# Reading an antibody interface with a PTS EIIB domain

The target is the EIIB type-1 domain of the N-acetylmuramic acid-specific PTS EIIBC component from Shigella dysenteriae serotype 1.

Target sequence: MAKEISSELLNTILTRVGGPGNIASCGNCMTRLRLGVHDSSLVDPNIKTLEGVKGVILTSDQVQVVFGPGKAHRATKAMSELLGEAPVQ

Starting antibody Fv: VH: QVQLVQSGAEVKKPGSSVKVSCKASGGRIRLAKVHWVRQAPGQGLEWMGGIYQFFGKTDYNQRFKGRVTITADESTSTAYMELSSLRSEDTAVYYCARGHIRSYPPKGMVYWGQGTLVTVSS VL: DIVMTQTPLSLSVTPGQPASISCRSSQSLLDSKGYTYLHWYLQKPGQSPQLLIYFVSNRASGVPDRFSGSGSGTDFTLKISRVEAEDVGVYYCMQNLQLPITFGQGTKLEIK

The predicted pose of the binder on its target:
Amino acid sequence: MAKEISSELLNTILTRVGGPGNIASCGNCMTRLRLGVHDSSLVDPNIKTLEGVKGVILTSDQVQVVFGPGKAHRATKAMSELLGEAPVQ
Amino acid sequence: QVQLVQSGAEVKKPGSSVKVSCKASGGRIRLAKVHWVRQAPGQGLEWMGGIYQFFGKTDYNQRFKGRVTITADESTSTAYMELSSLRSEDTAVYYCARGHIRSYPPKGMVYWGQGTLVTVSS
Amino acid sequence: DIVMTQTPLSLSVTPGQPASISCRSSQSLLDSKGYTYLHWYLQKPGQSPQLLIYFVSNRASGVPDRFSGSGSGTDFTLKISRVEAEDVGVYYCMQNLQLPITFGQGTKLEIK
Repeated sequence: MAKEISSELLNTILTRVGGPGNIASCGNCMTRLRLGVHDSSLVDPNIKTLEGVKGVILTSDQVQVVFGPGKAHRATKAMSELLGEAPVQ
Repeated sequence: QVQLVQSGAEVKKPGSSVKVSCKASGGRIRLAKVHWVRQAPGQGLEWMGGIYQFFGKTDYNQRFKGRVTITADESTSTAYMELSSLRSEDTAVYYCARGHIRSYPPKGMVYWGQGTLVTVSS
Repeated sequence: DIVMTQTPLSLSVTPGQPASISCRSSQSLLDSKGYTYLHWYLQKPGQSPQLLIYFVSNRASGVPDRFSGSGSGTDFTLKISRVEAEDVGVYYCMQNLQLPITFGQGTKLEIK
């Protein structure tokens, strides 16, 4: 069975990182979805309890969601498509 | 490119209701705040309320005392504003407007529909 | 509700001359993080409003540099350094610090 990145998972990640407006950047490395955030105080660290998420790394300006190889790139692509617009200052 | 296209002009009798639609293309209405603003002939702008469907939040200007209902349908990318118990002073152009999806803090209303004239007369 | 008061309500300007529009809010529009939630809109004849200036002084995309905004706290000013025929319309200040979102009464700009 192919595991797709569900819209429910992406919406939950967006909620836990403080909503779509808080996303300053969206990218990935091999294993991680990397979300830059404008206001880290809006981030709920409870992202790590989501199915398919292997870990979460929080920095002063990023939330990095560990998915594992291949899935991180698909998550990034799906998140970018969901957001659809570039951030504005 | 974000575009907001509103339903056509309406003529209504006092006491009835009107429901104006606002269909968006280019970007999702659920991920941004959608506002409704009206403008009576020769008058200024008046905020009626808005919906931020992502957070399940709807806010209303209390001036309308519960006569306004704002909803959205993500499957059709359409927001709705219904104004009930219409009076002649509700004659106005009704605008929908959307903010940016990715803006912090919010800048307010960026994309505007073309407006819908609602005329209330007996 | 935050009341937004514009002056003048109407002005008539010779092309090429400057124009200045004032907006006063009934309470400060500054938040705890240093943002001031004051924005300017232009409604050209027969058109929908368009965002002109956001957060006091930032020009929206495509807005010419002859438009500038300034102010702080409760007192704000929109300036047009050299008015052109395309600038005719009604200018509104708006606050979104707190609900309900409120607009000024509008300032109608005409060409002499």

The site includes target helix residues Asn11, Leu14, Thr15, Pro20 and Leu82, and loop residues Gly19, His38, Asp39 and Glu85. Numbering runs sequentially along each chain. All structures and binding effects here are computed and would need confirming by experiment. Each mutant is built on and compared with the baseline, the best design so far.

## The heavy-chain loops across the site

Heavy-chain Arg30 hydrogen-bonds to target Asn11, His100 rests on target Val88, and Lys107 bonds to the target's Gln89 backbone. Is the Arg30Tyr, His100Gln, Lys107Arg mutant expected to keep, gain or lose binding?

It is expected to keep it, and the baseline stands. Tyr30 retains the hydrogen bond and packs against target Asn11 and Leu82, perhaps offsetting the contacts that Gln100 and Arg107 give up.

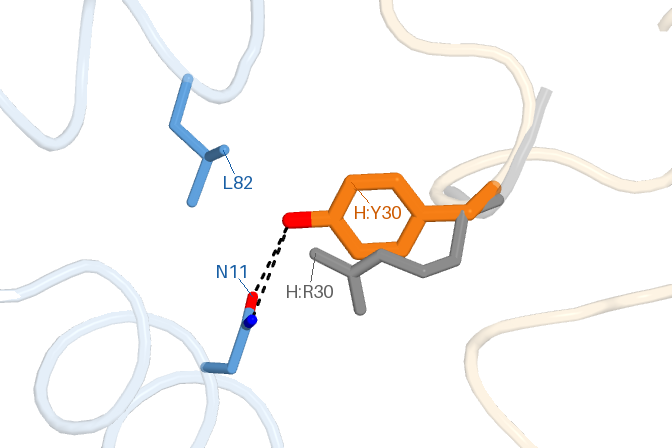
Heavy-chain Arg30Tyr is shown with target Asn11 and Leu82, the old side chain in gray, the new in orange and target residues in blue. These views use one predicted model apiece and draw its polar contacts as dashes; the discussion ignores those that don't recur across predictions.

Heavy-chain Leu31 touches target Pro20 and Leu82, while Phe55 covers target Gly19. Are Leu31Trp and Phe55Leu tolerated without loss of predicted affinity?

No, predicted affinity falls. Trp31 additionally reaches target Asn11 and Leu14, but heavy-chain Phe54 loses both, suggesting crowding. Leu55 only grazes target Thr15.

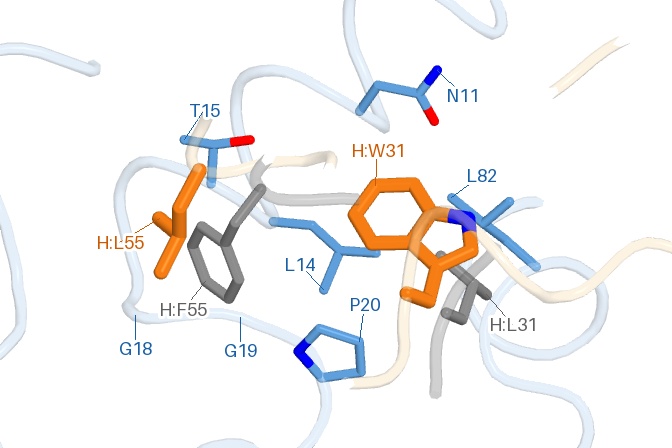
Heavy-chain Leu31Trp and Phe55Leu appear with target Asn11, Leu14, Thr15 and Gly19.

Heavy-chain Tyr52 brushes target Pro20 and Gly21. Heavy-chain Tyr104 lies against target His38, Asp39 and Leu42, hydrogen-bonding to Asp39. Is the Tyr52Val, Tyr104Phe mutant predicted to bind more strongly?

No, it is predicted to bind more weakly. Val52 makes no lasting contact, and Phe104 packs more widely but lacks the hydroxyl for target Asp39. Either loss could matter.

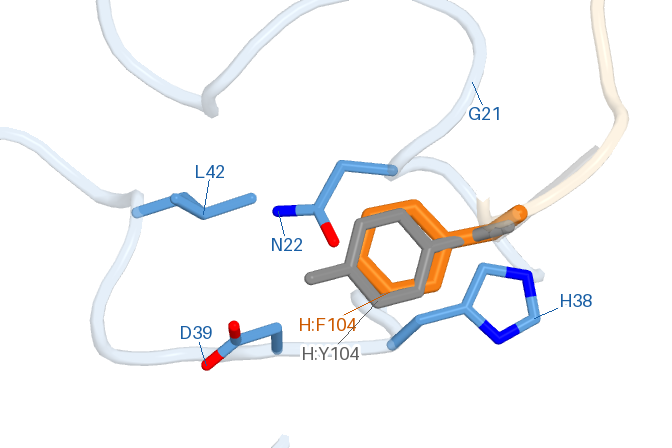
Heavy-chain Tyr104Phe appears with target His38, Asp39 and Leu42.

Heavy-chain Leu31 sits against target Pro20 and Leu82, and Lys107 bonds to target Gln89. Are Leu31Ala and Lys107Val together neutral for binding?

No, they are predicted to be very detrimental. No reliable bound structure emerges, though alanine is plausibly too small to supply leucine's hydrophobic packing.

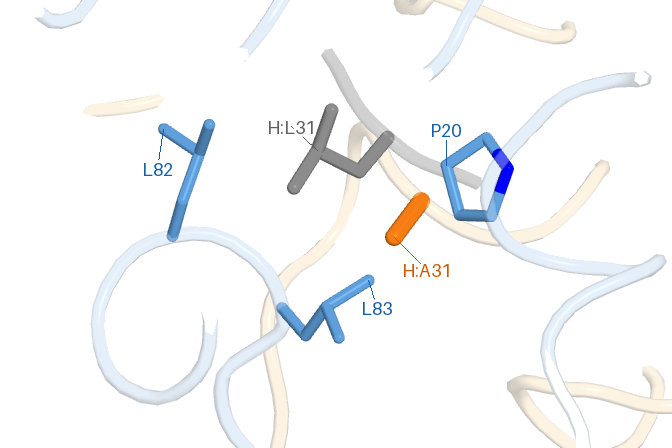
Heavy-chain Leu31Ala appears with target Pro20, Leu82 and Leu83.

Heavy-chain Arg28 skims target Leu82, while Phe54 contacts target Asn11, Leu14, Thr15 and Pro20. Should Arg28Phe with Phe54Met keep, gain or lose binding?

A loss is expected. Phe28 settles against target Leu82, but Met54 misses target Asn11, and heavy-chain Arg30 loses its hydrogen bond there. Flexible methionine may fit this patch less well.

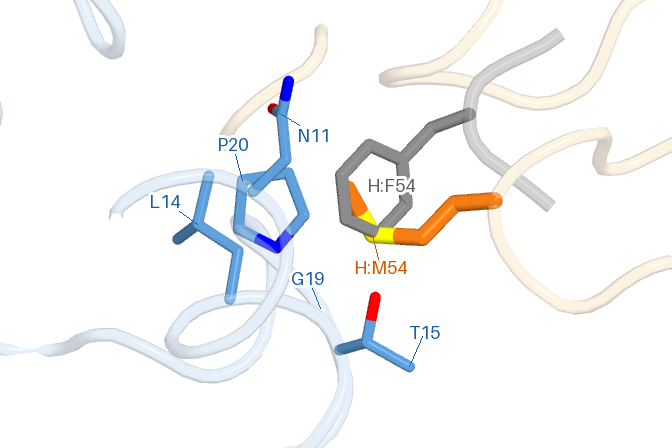
Heavy-chain Phe54Met appears with target Asn11, Leu14, Thr15 and Pro20.

## The acidic loops and the Asn11 helix

Heavy-chain Gly27 just reaches target Glu85, and His100 leans on target Val88. Are Gly27His and His100Glu tolerated without loss of affinity?

No, computed affinity drops. His27 finds no steady partner, and Glu100 lies near target Glu85, where like charges probably repel. Heavy-chain Arg102 also loses hydrogen bonds to the target backbone.

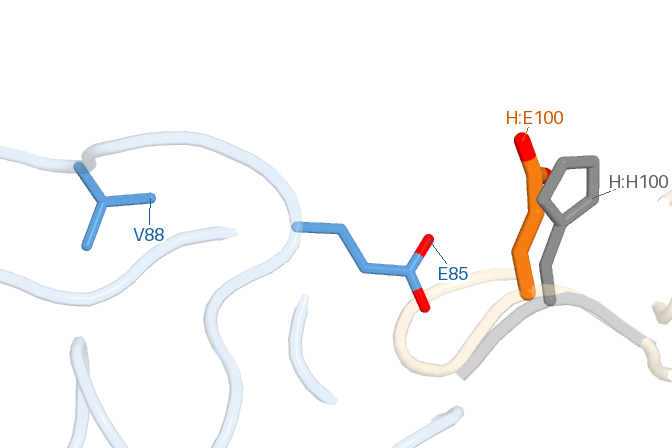
Heavy-chain His100Glu appears with target Glu85 and Val88.

Heavy-chain Arg30 bonds to target Asn11. Heavy-chain Ile101 packs against target Glu85 and bonds through its backbone to target Gly21 and Glu85. Is Arg30Tyr with Ile101Thr predicted to bind more strongly?

No, predicted binding is comparable, so neither replacement is kept. Tyr30 bonds to and packs against target Asn11. Thr101 adds a hydrogen bond to target Glu85 and preserves the backbone bonds, which may explain the tolerance.

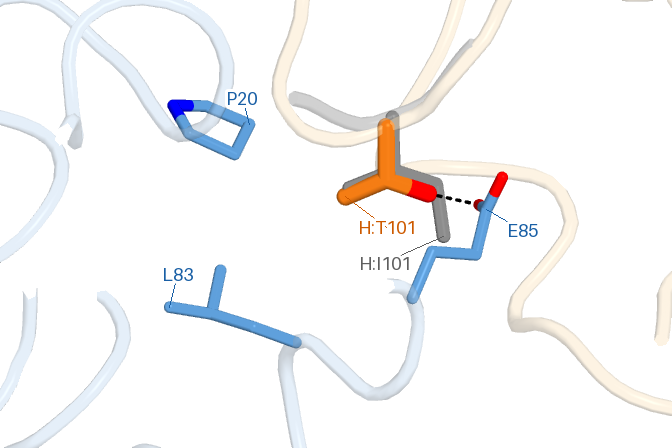
Heavy-chain Ile101Thr appears with target Pro20, Leu83 and Glu85.

Heavy-chain Gly27 and Arg28 graze target Glu85 and Leu82 respectively, while Phe54 covers the target's Asn11 helix and Pro20. Is combining Gly27Tyr, Arg28Asn and Phe54Ser neutral for binding?

No, the modelled effect is detrimental. Tyr27 and Asn28 hold no contact. Ser54 touches target Pro20 and bonds through its backbone to target Thr15, but seems too small to cover the patch.

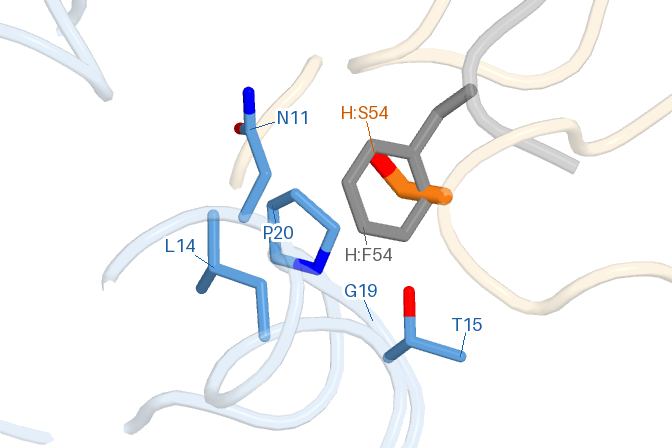
Heavy-chain Phe54Ser appears with target Asn11, Leu14, Thr15 and Pro20.

Heavy-chain Arg28 lightly touches target Leu82, and His100 meets target Val88. Should the Arg28Ser, His100Asp mutant keep, gain or lose binding?

It is predicted to lose binding. Neither new residue engages the target, and heavy-chain Arg98 loses its salt bridge to target Glu85. Added negative charge may again be unwelcome here.

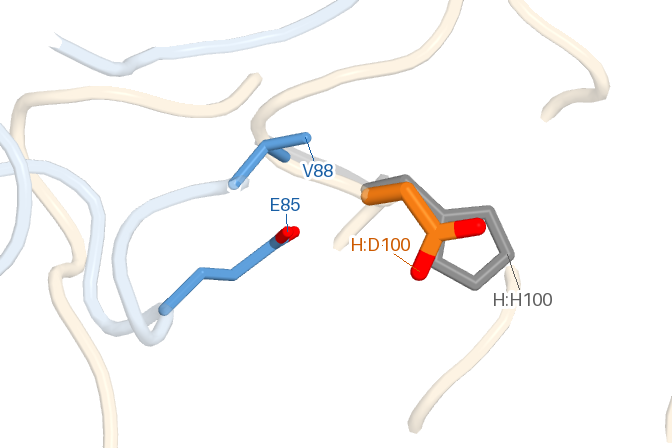
Heavy-chain His100Asp appears with target Glu85 and Val88.

Target Asp39 takes a hydrogen bond from heavy-chain Tyr104 and a salt bridge from light-chain Lys33. Are Tyr104Thr and Lys33Glu tolerated together?

No, predicted affinity falls sharply, and the complex cannot be modelled with confidence. Removing the ring and reversing the charge probably undermine the hold on target Asp39.

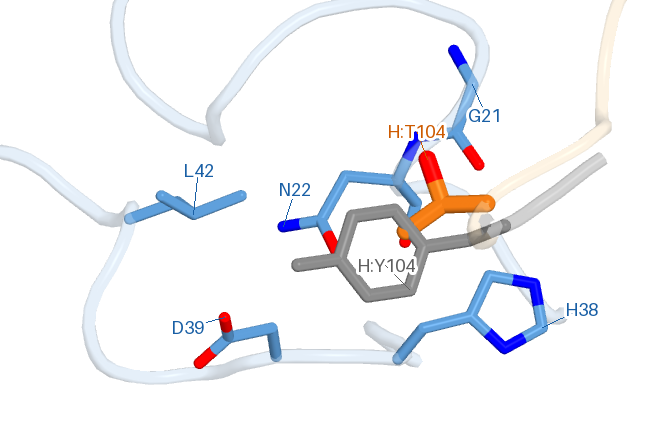
Heavy-chain Tyr104Thr appears with target His38, Asp39 and Leu42.

Heavy-chain Arg30 bonds to target Asn11, and Arg98 pairs with target Glu85. Is Arg30His with Arg98Tyr predicted to strengthen binding?

No, weaker binding is predicted. Neither replacement makes a stable contact, so the missing hydrogen bond and salt bridge are both plausible causes.

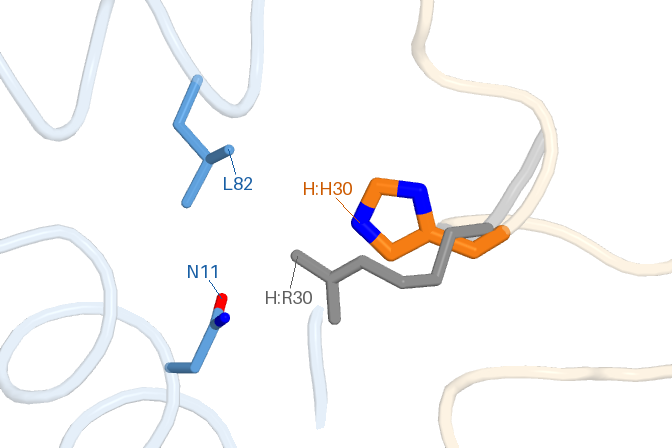
Heavy-chain Arg30His appears with target Asn11 and Leu82.

## The surface around Pro20 and Leu82

Heavy-chain Arg28 brushes target Leu82, Arg30 bonds to target Asn11, and Phe54 spans target Asn11, Leu14, Thr15 and Pro20. Are Arg28Ala, Arg30Tyr and Phe54Leu together neutral for binding?

No, they are predicted to be beneficial, and this mutant becomes the baseline. Ala28 is out of contact, Tyr30 bonds to and packs against target Asn11, and Leu54 meets target Asn11, Thr15 and Pro20. Heavy-chain Phe55 gains target Thr15 and Gly18, suggesting that the smaller leucine lets its neighbour settle.

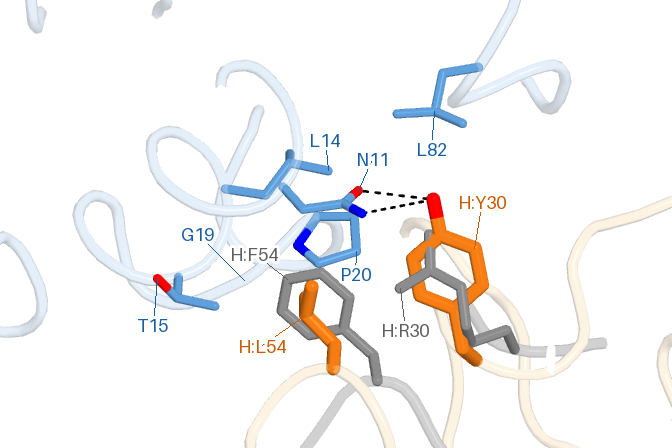
Heavy-chain Phe54Leu and Arg30Tyr appear with target Asn11, Thr15 and Pro20.

Heavy-chain Leu54 now rests on target Asn11, Thr15 and Pro20, while Ser103 skims target Gly21 and Val88. Should Leu54Phe with Ser103Thr keep, gain or lose binding?

A large loss is expected. Phe54 contacts target Leu14, Thr15 and Pro20, but heavy-chain Phe55 loses target Thr15, Gly18 and Gly19. The ring may displace its neighbour, although Thr103, which grazes target Gly21, could contribute.

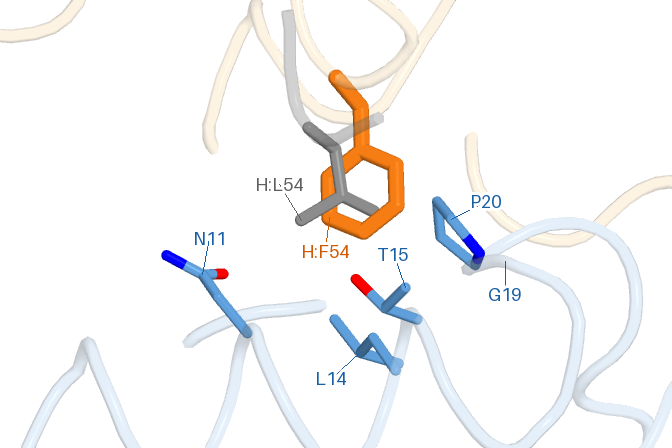
Heavy-chain Leu54Phe appears with target Leu14, Thr15 and Pro20.

Heavy-chain Ala28 has no steady contact, and Tyr30 engages target Asn11. Are Ala28Arg and Tyr30Arg tolerated without loss of affinity?

Yes, predicted affinity is about unchanged, and the baseline stays. Arg28 packs against target Leu82, while Arg30 scarcely reaches target Asn11. This mutant differs from the start only by heavy-chain Phe54Leu, so that replacement appears sufficient for the earlier gain.

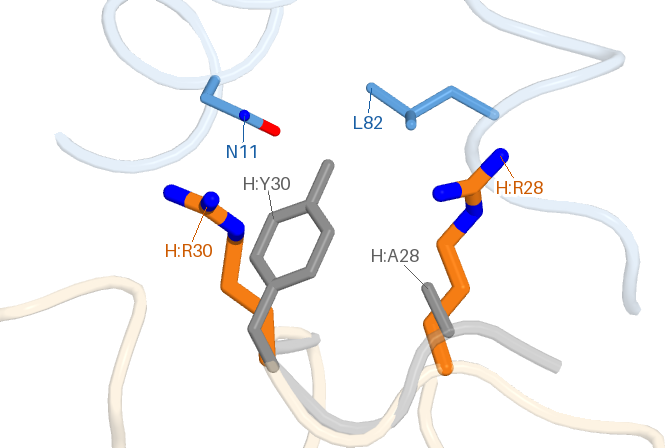
Heavy-chain Tyr30Arg and Ala28Arg appear with target Asn11 and Leu82.

## CDR-H3 and the light chain

Heavy-chain Leu31 contacts target Pro20 and Leu82, heavy-chain Tyr104 engages target His38 and Asp39, and light-chain framework Tyr54 brushes target Gln89. Is the Leu31Ser, Tyr104Asn, Tyr54Ser mutant predicted to bind more strongly?

No, it is predicted to bind far more weakly, with no dependable bound arrangement. Small polar residues probably cannot replace the lost packing, but their separate effects are unknown.

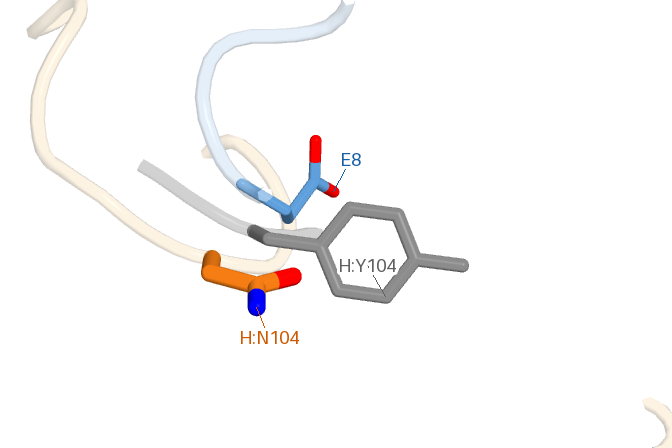
Heavy-chain Tyr104Asn appears with target Glu8, with the old binder overlaid on the new pose.

Heavy-chain His100 touches target Val88, while light-chain Asn96 in CDR-L3 has no steady target partner. Are His100Gln and Asn96His together neutral for binding?

No, the computed effect is beneficial, and both join the baseline. Neither new residue holds the target, and heavy-chain Lys107 loses its bond to target Gln89. The contacts do not explain the gain.

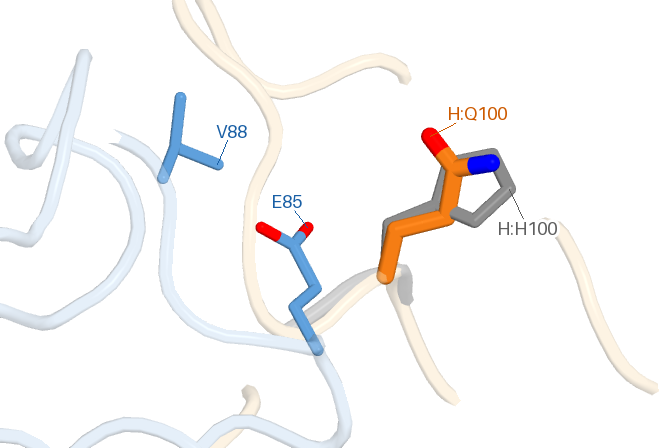
Heavy-chain His100Gln appears with target Glu85 and Val88.

## The rim and the CDR-H2 patch

Heavy-chain Ala28 and Pro106 make no lasting target contact. Is Ala28Arg with Pro106Asp expected to keep, gain or lose binding?

A slight gain is expected, and both are carried forward. Arg28 lies against target Leu82, while Asp106 stays out of contact. The added packing may help, but neither replacement is tested alone.

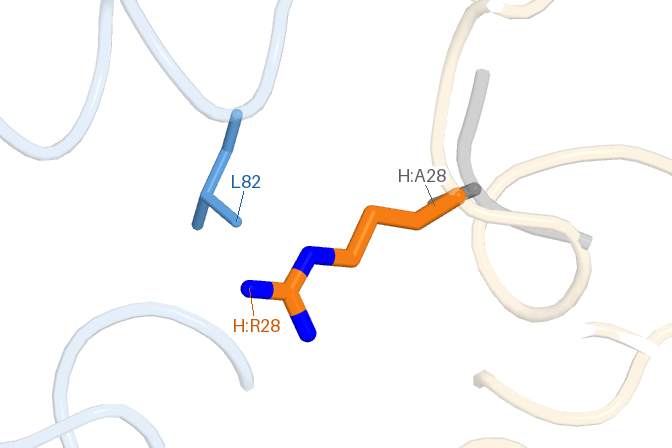
Heavy-chain Ala28Arg appears with target Leu82.

In this baseline, heavy-chain Leu54 touches target Asn11, Leu14 and Pro20, and Phe55 covers target Thr15, Gly18 and Gly19. Are Leu54Phe and Phe55Asp tolerated without loss of affinity?

No, much predicted affinity is lost. Phe54 still covers its patch, but Asp55 disengages. A charged side chain probably suits the target's glycine surface less well than a flat ring, though restoring Phe54 may also cost.

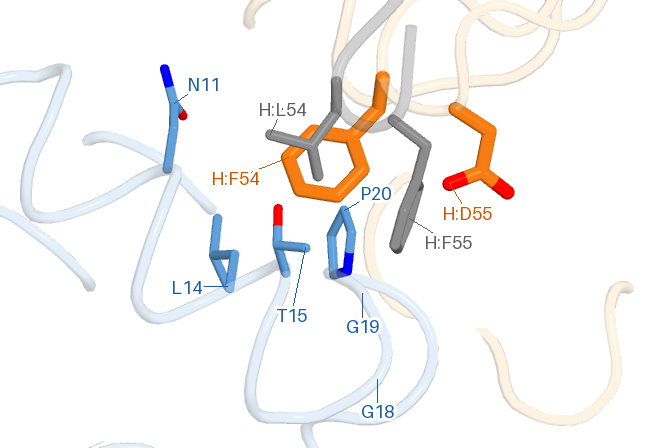
Heavy-chain Leu54Phe and Phe55Asp appear with target Thr15, Gly18, Gly19 and Pro20.

Heavy-chain Leu31 rests on target Leu82, and Tyr52 grazes target Gly19 and Pro20. Is Leu31Gln with Tyr52Trp predicted to bind more strongly?

No, predicted binding is slightly weaker. Trp52 remains peripheral. Gln31 keeps target Leu82 and bonds to target Asn11, but heavy-chain Tyr30 loses its bond there, suggesting competition for one partner.

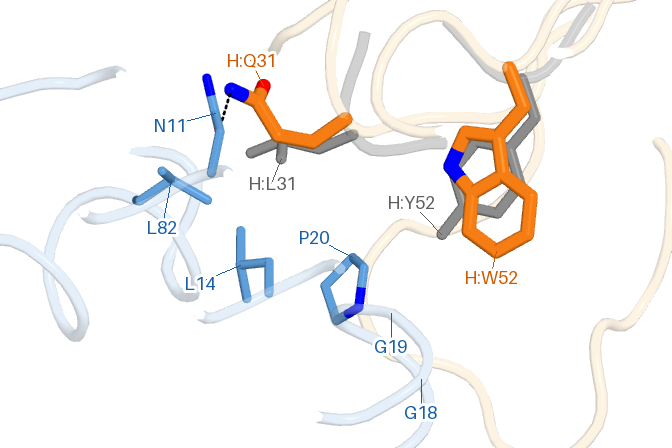
Heavy-chain Leu31Gln and Tyr52Trp appear with target Asn11, Gly19, Pro20 and Leu82.

## The whole interface

The best design carries heavy-chain Arg30Tyr, Phe54Leu, His100Gln and Pro106Asp, plus light-chain Asn96His. It is predicted to bind far better than the start, with a confidently modelled interface.

Final sequence: VH: QVQLVQSGAEVKKPGSSVKVSCKASGGRIYLAKVHWVRQAPGQGLEWMGGIYQLFGKTDYNQRFKGRVTITADESTSTAYMELSSLRSEDTAVYYCARGQIRSYPDKGMVYWGQGTLVTVSS VL: DIVMTQTPLSLSVTPGQPASISCRSSQSLLDSKGYTYLHWYLQKPGQSPQLLIYFVSNRASGVPDRFSGSGSGTDFTLKISRVEAEDVGVYYCMQHLQLPITFGQGTKLEIK

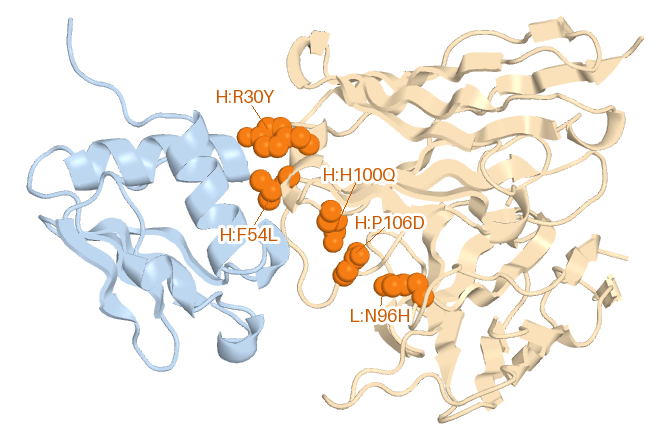
The final complex shows the target in pale blue, the binder in pale orange and side chains that differ from the start as orange spheres.

The predictions favor well-sized hydrophobic side chains on the heavy chain: Leu54 against target Asn11, Leu14 and Pro20, Phe55 over target Gly18 and Gly19, and Leu31 against target Leu82. Leu54 has the clearest support, since the others change only in combinations. Heavy-chain position 30 accepts tyrosine or arginine.

At the acidic loops, they favor heavy-chain Tyr104 and positively charged light-chain Lys33 at target Asp39. Heavy-chain Arg102, never varied, pairs with target Glu85, and the heavy-chain Ile101 backbone bonds to target Gly21.

They disfavor combinations that put an acid at heavy-chain 55 or 100 or light-chain 33, greatly shrink or enlarge heavy-chain Leu31, restore heavy-chain Phe54, or strip heavy-chain Tyr104 of its ring or hydroxyl.